# Fitting a minibinder to the phosphocarrier protein NPr

How do you cover a greasy patch without stranding the polar groups around it? This site on NPr, a phosphocarrier protein from Alphaproteobacteria, posed that problem for a 69-residue minibinder: methionine, leucine and isoleucine side chains lay beside exposed backbone and a largely acidic rim. Nothing here was measured; every structure and outcome is a prediction.

Target sequence: MKKTLDIINRKGLHARASAKFVECVEQFDATAAVTRNGETVSGDSIMGLLMLEAAQGTSIVVTTHGPDGDALCEALEALLADRFGEGE

Starting binder: MKTKREKIIEVLKEMKEVIKEDSPDSEAKKNLIKTLDEGIKGSKENPDKAEKYKEKANKELKIYLKLLN

Structure prediction before any mutation:
């Protein structure tokens, strides 16, 4: 499954948010590739996600594969829409 | 435009600051901070190895986070 997801939390895809993203990915029998500005990183790499520098107001393209790929993509969409649980 | 090496150094520094604020101090925390420091220094001194330092840091970070759960 492939979706463009907006970064809406104030701090963007910073260290704590990236850790939550990877924790979500690891709960599913699936993989994720994350692309921004032509750069693609693994969705299981916290350091890789930080390399994207995805600030508030930007977007990322998430592509998921595997038995749980669709469920993972929906879970990541919900996680970002919830601002990674950061309240702002 | 930042180089890949420069981006790697920045993300290692960001992660170090986040981990430094974790409580309590533990052997696992100390080991991770040492790896992050070595990665920052090594990436500055050996640009060709920056990606390797990033991958080592990521692996040890995942181990550290699992110990917290």
């Amino acid at each position: 499954m492939k979706k463009t997801l907006d970064i809406i939390n104030r701090k963007g895809l910073h260290a704590r948010a990236s850790a939550k993203f990877v924790e979500c990915v690891e709960q599913f029998d699936a993989t994720a590739a994350v692309t921004r500005n032509g750069e693609t990183v693994s969705g299981d790499s916290i350091m890789g996600l930080l390399m994207l520098e995805a600030a508030q107001g930007t977007s990322i393209v998430v592509t998921t594969h595997g038995p749980d790929g669709d469920a993972l993509c929906e879970a990541l969409e919900a996680l970002l829409a919830d601002r990674f649980g950061e309240g702002e | 435009m930042k180089t890949k090496r420069e981006k790697i150094i920045e993300v290692l520094k960001e992660m170090k600051e986040v981990i430094k604020e974790d409580s309590p101090d533990s052997e696992a925390k100390k080991n991770l901070i040492k790896t992050l420091d070595e990665g920052i220094k090594g990436s500055k001194e050996n640009p060709d190895k920056a990606e390797k330092y990033k991958e080592k840091a990521n692996k040890e970070l995942k181990i550290y986070l699992k110990l917290l759960n």

Each mutant was built on the best design so far, the incumbent, and its edits were discarded unless noted.

## Mutant 1: K7T/I8V/L61I

In binder helix 1, Lys7 formed a salt bridge with target Glu39 and, like Ile8, rested against target Met51. Leu61, in helix 3, touched target Ile46. This mutant's affinity was estimated to be far below the incumbent's.

Thr7 kept Met51 but lost the bridge, Val8 lost steady contact, and Ile61 added target Met47. The shortened helix 1 side chains were plausible culprits, though neither was tested alone.

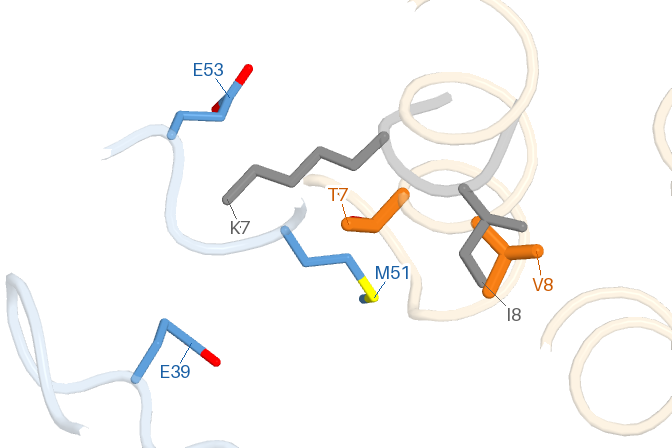
K7T and I8V near target Glu39, Met51 and Glu53, with old side chains gray, new ones orange and target residues blue. Only one of the repeated predictions is pictured each time, with dashes for its possible hydrogen bonds; a bond that most other predictions lack is treated as absent in the text.

## Mutant 2: V11L

Val11, in helix 1, nestled against target Met47, Leu50 and Met51. Introducing V11L brought a large decline in predicted binding.

The complex could not be modelled reliably. Perhaps the longer leucine did not fit such close quarters.

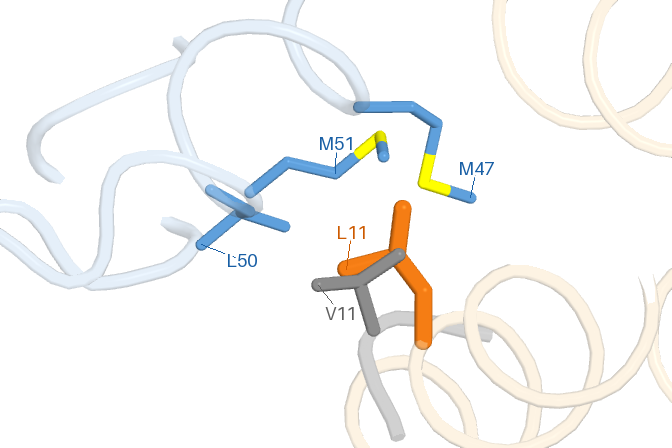
V11L beside target Met47, Leu50 and Met51.

## Mutant 3: K2Y/E10N/K62I

Binder loop residue Lys2 paired with target Glu53, which also lay near the like-charged Glu10 of helix 1. In helix 3, Lys62 bridged to target Glu26 and hydrogen-bonded to the backbone of target Asp44. The predicted binding outlook was strongly negative.

Tyr2 and Asn10 made no lasting contacts, and Ile62 only grazed the target. Losing two salt bridges probably outweighed any relief from repulsion.

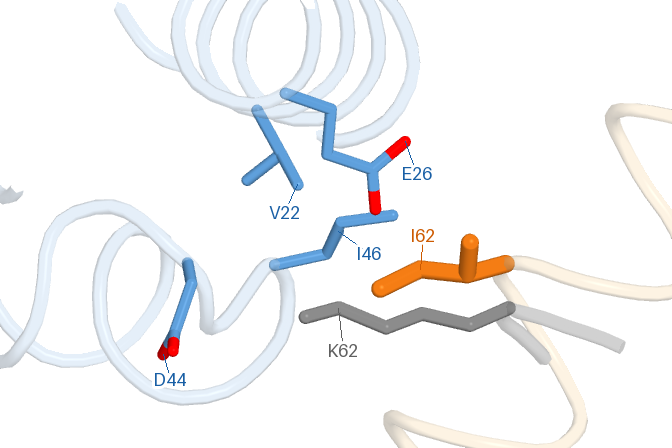
K62I with target Val22, Glu26, Asp44 and Ile46.

## Mutant 4: L12I

Leu12, in helix 1, leaned on target Met47. Versus the incumbent, L12I was predicted to be about as good a binder.

Ile12 made no steady contact, and binder Val11 also lost Met47, suggesting that these particular contacts were dispensable.

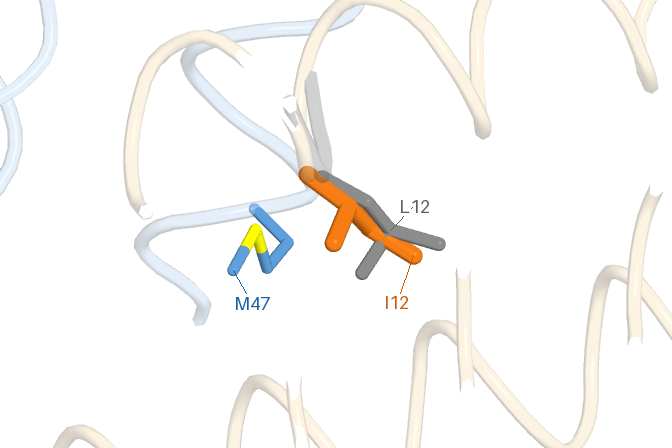
L12I beside target Met47.

## Mutant 5: E14D

Glu14, in helix 1, hydrogen-bonded to the backbone of target Ala15. The mutant's estimated affinity was lower than the incumbent's.

Asp14 had no stable partner. It kept the charge but, one methylene shorter, apparently could not reach the backbone.

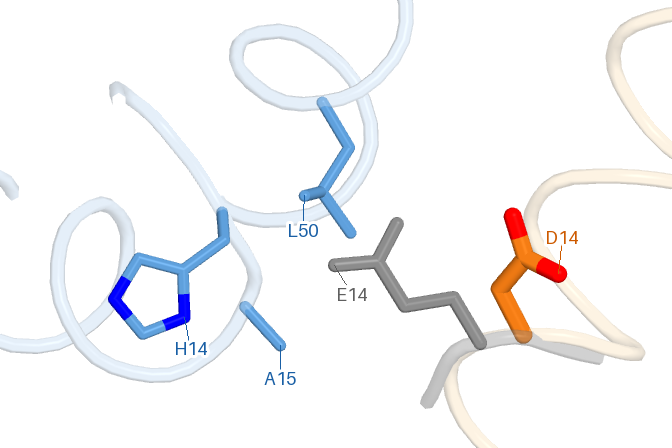
E14D near target His14, Ala15 and Leu50.

## Mutant 6: K7L/E14R/K54R

Binder Lys7 engaged target Glu39 and Met51, and binder Glu14 the target's Ala15 backbone. Lys54, in helix 3, lay across target Met47 and Met51. Introducing these edits gave a steep decline in computed binding.

No dependable binding arrangement emerged, so contacts could not assign blame. Chemically, leucine cannot form a salt bridge, and arginine cannot replace glutamate as a hydrogen-bond acceptor.

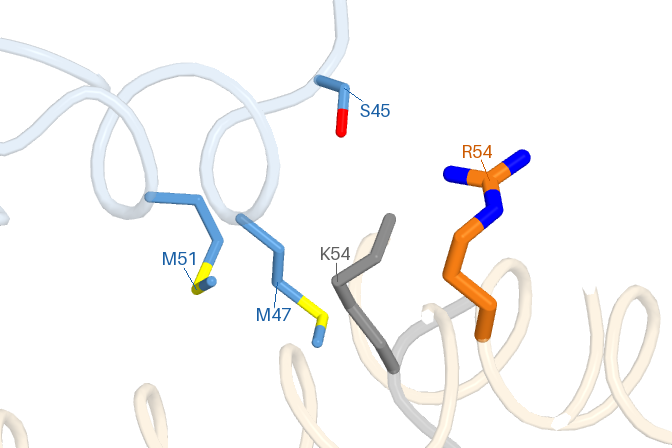
K54R with target Ser45, Met47 and Met51.

## Mutant 7: K62N

Binder Lys62 held target Glu26 and the Asp44 backbone. The modelled binding outlook for K62N was negative.

Asn62 held neither, and binder Asn58 slipped off target Ser45. As with isoleucine earlier, lysine's reach and positive charge were probably missed.

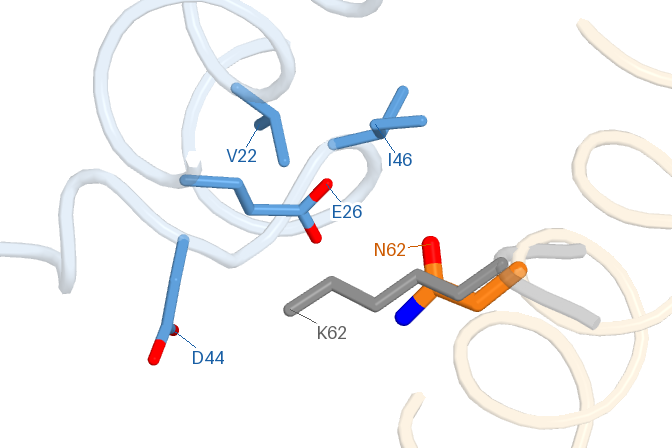
K62N with target Val22, Glu26, Asp44 and Ile46.

## Mutant 8: V11A/N58E/L61I

Binder Val11 touched target Met47, Leu50 and Met51, and binder Leu61 touched target Ile46. Asn58, in helix 3, sat against target Ser45 and Met47 and hydrogen-bonded to the Ile46 and Met47 backbone. Versus the incumbent, this mutant was predicted to be the stronger binder, and all three edits were carried forward.

Glu58 kept both backbone bonds, adding a hydrogen bond to Ser45 and packing against Ile46. Ala11 gave up Met51, and Ile61 switched to Met47. Elsewhere, binder Lys2 and Glu14 gained packing against target Glu53 and His14 respectively, while binder Met15 left Met47. A carboxylate suits a cluster of backbone NH groups and a serine hydroxyl, but no single edit could be credited.

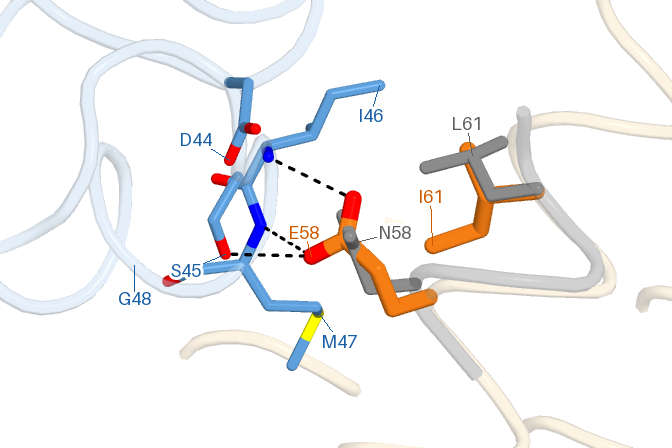
N58E and L61I against target Asp44 through Gly48.

## Mutant 9: E10R/D22T/L65S

Binder Glu10 sat near target Glu53, binder loop residue Asp22 paired with target Arg16, and Leu65 in helix 3 brushed target Ala19 and Ile46. Affinity was estimated to be far below the incumbent's.

Arg10 gained a salt bridge to Glu53, but Thr22 only skimmed Arg16, and Ser65 only Ala19. The new ion pair may not have repaid the loss of the old one.

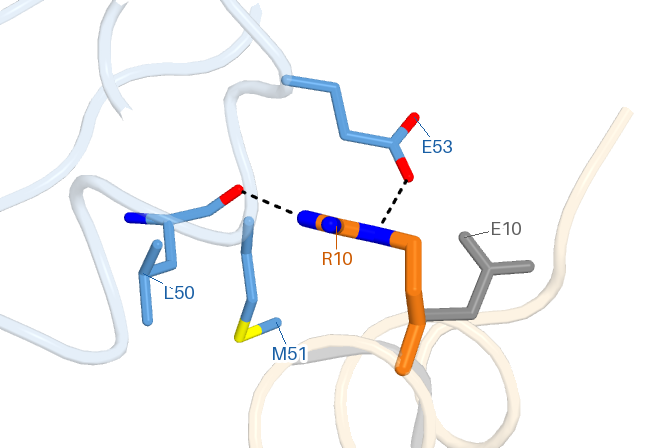
E10R near target Leu50, Met51 and Glu53.

## Mutant 10: K54F

Binder Lys54 lay along target Met47 and Met51. Introducing K54F produced a large drop in predicted binding.

Phe54 contacted target Ile46, Met47 and Leu50, and binder Asn69 gained a hydrogen bond to target Glu23. However, binder Glu58 lost its bond to the Met47 backbone, and binder Ala11 and Lys2 lost packing against Met47 and target Glu53 respectively. The rigid ring probably shifted the binder out of its seat.

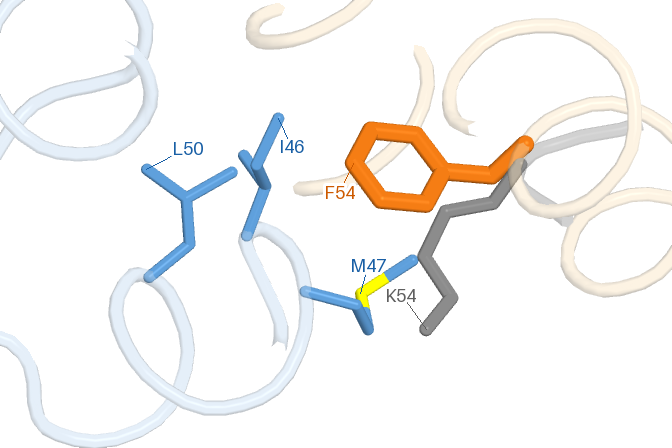
K54F with target Ile46, Met47 and Leu50, the old binder overlaid on the new pose.

## Mutant 11: A11V/K56E/E58N

Binder Ala11 touched target Met47 and Leu50, while binder Glu58 bonded to target Ser45 and the adjoining backbone. Lys56, in helix 3, had no steady target contact. The predicted binding outlook was negative.

Val11 regained target Met51, Asn58 lost the Ser45 hydrogen bond, and the indirect packing changes of mutant 8 reversed. This supported Ala11 and Glu58 as a pair, although Glu56, also out of contact, could have contributed through its charge.

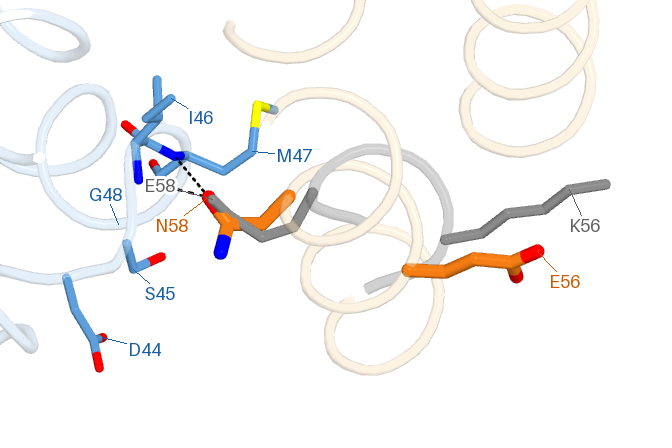
E58N and K56E with target Asp44 through Gly48.

## Mutant 12: E14A

Binder Glu14 rested on target His14 and Ala15 and bonded to the latter's backbone. Versus the incumbent, E14A was expected to be the weaker binder.

Ala14 kept none of this, and binder Lys2 lost its packing against target Glu53. A methyl group presumably offered too little reach, and it cannot accept a hydrogen bond.

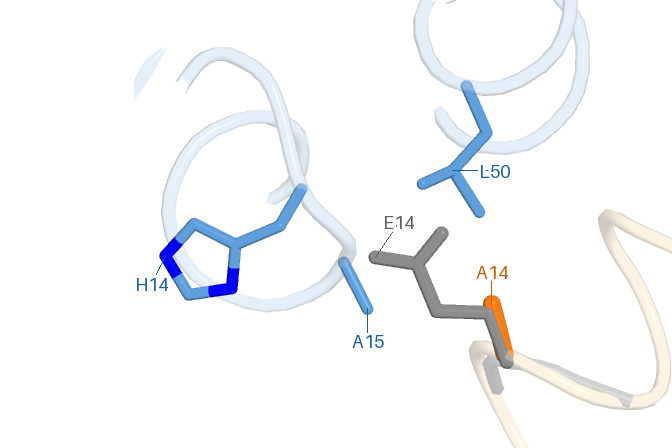
E14A near target His14, Ala15 and Leu50.

## Mutant 13: E58D

Binder Glu58 hydrogen-bonded to target Ser45 and the Ile46 and Met47 backbone. The mutant's affinity was estimated to be close to the incumbent's.

Asp58 preserved those bonds, though its packing against Ile46 disappeared, as did that of binder Lys2 against target Glu53. The carboxylate seemed to matter more here than chain length.

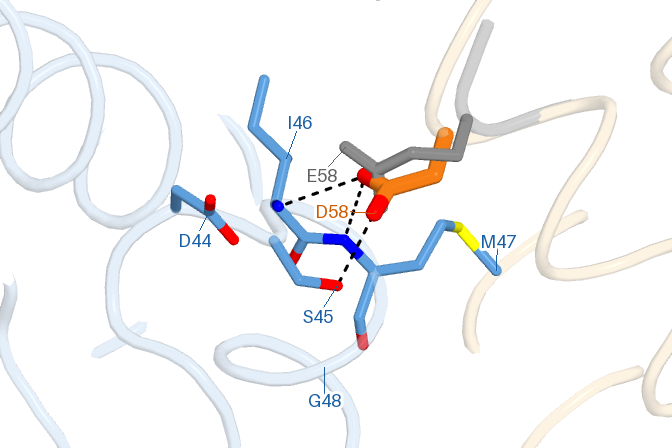
E58D against target Asp44 through Gly48.

## Mutant 14: I8W/E10Y/K54L

Binder Ile8 touched target Met51, binder Glu10 lay near target Glu53, and binder Lys54 spanned target Met47 and Met51. Introducing these edits gave a sharp decline in modelled binding.

Trp8 kept Met51 and Tyr10 met Glu53, but Leu54 lost steady contact. Binder Ala11 left Met47, and binder Glu14 lost target His14 and its backbone bond. Added bulk may have displaced helix 1, though the edits were not separated.

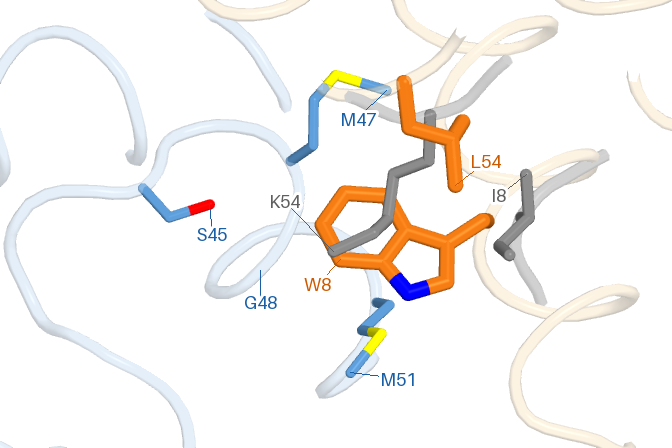
I8W and K54L with target Ser45, Met47, Gly48 and Met51.

## Mutant 15: V18A

Val18, in helix 1, pressed against target Ala15 and Arg16, and its backbone hydrogen-bonded to Arg16. The predicted binding outlook was positive, and V18A was carried forward.

Ala18 retained only the backbone bond. Lost packing does not explain a gain; possibly the smaller side chain eased crowding.

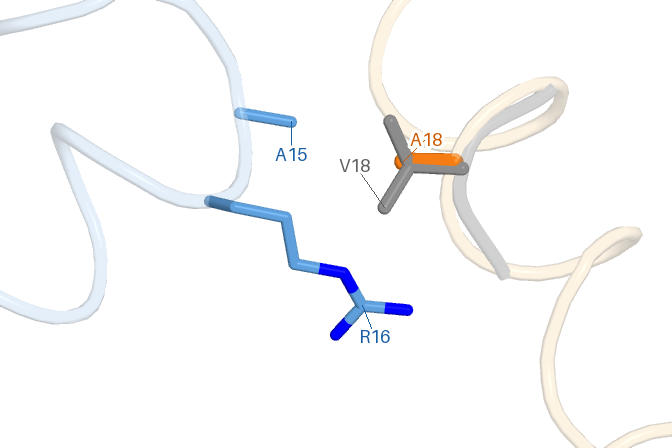
V18A beside target Ala15 and Arg16.

## Mutant 16: E14D

Binder Glu14 now touched target His14 and Leu50 while still bonding to the Ala15 backbone. Versus the incumbent, E14D was predicted to bind about equally well, and Glu14 stayed.

Asp14 kept only Leu50. Unlike in mutant 5, losing the hydrogen bond had no clear cost, so its value apparently depended on the surrounding interface.

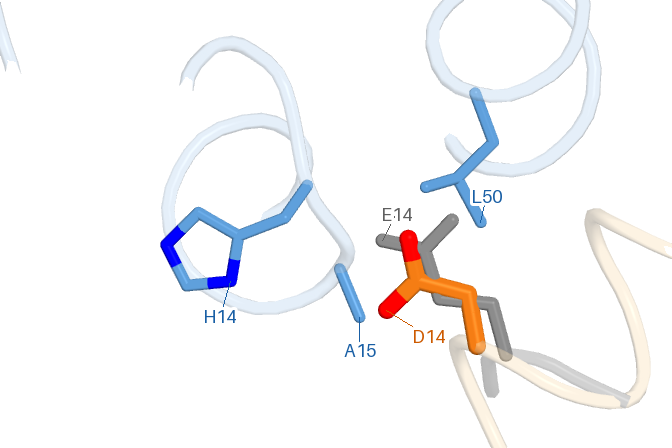
E14D with target His14, Ala15 and Leu50.

## What this target wants from a binder

The best design was mutant 15, carrying V11A/V18A/N58E/L61I. It was predicted to bind far better than the start, with a confidently modelled interface.

Final binder: MKTKREKIIEALKEMKEAIKEDSPDSEAKKNLIKTLDEGIKGSKENPDKAEKYKEKAEKEIKIYLKLLN

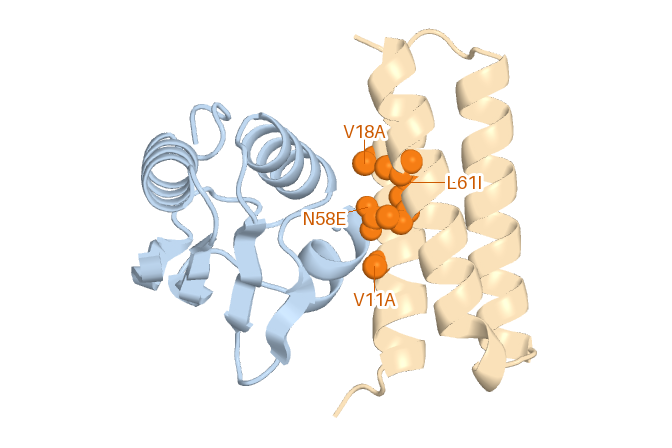
The final complex, with the target pale blue, the binder pale orange and side chains that differ from the start as orange spheres.

At the center, the predictions favored a carboxylate at binder position 58, either Glu or Asp, facing target Ser45 and the Ile46 and Met47 backbone. Modest aliphatic side chains at binder positions 8, 11 and 61, together with flexible Lys54, covered the target's Met47, Leu50 and Met51 patch. Alanine beat valine at binder position 18, and glutamate was the safest choice at 14.

Around the rim, the favored designs paired binder Lys2, Lys7, Lys62 and Asp22 with target Glu53, Glu39, Glu26 and Arg16 respectively, although only Lys62 was tested alone. The predictions argued against removing those charges and against adding bulk over the hydrophobic patch, particularly leucine at binder position 11 or phenylalanine at 54.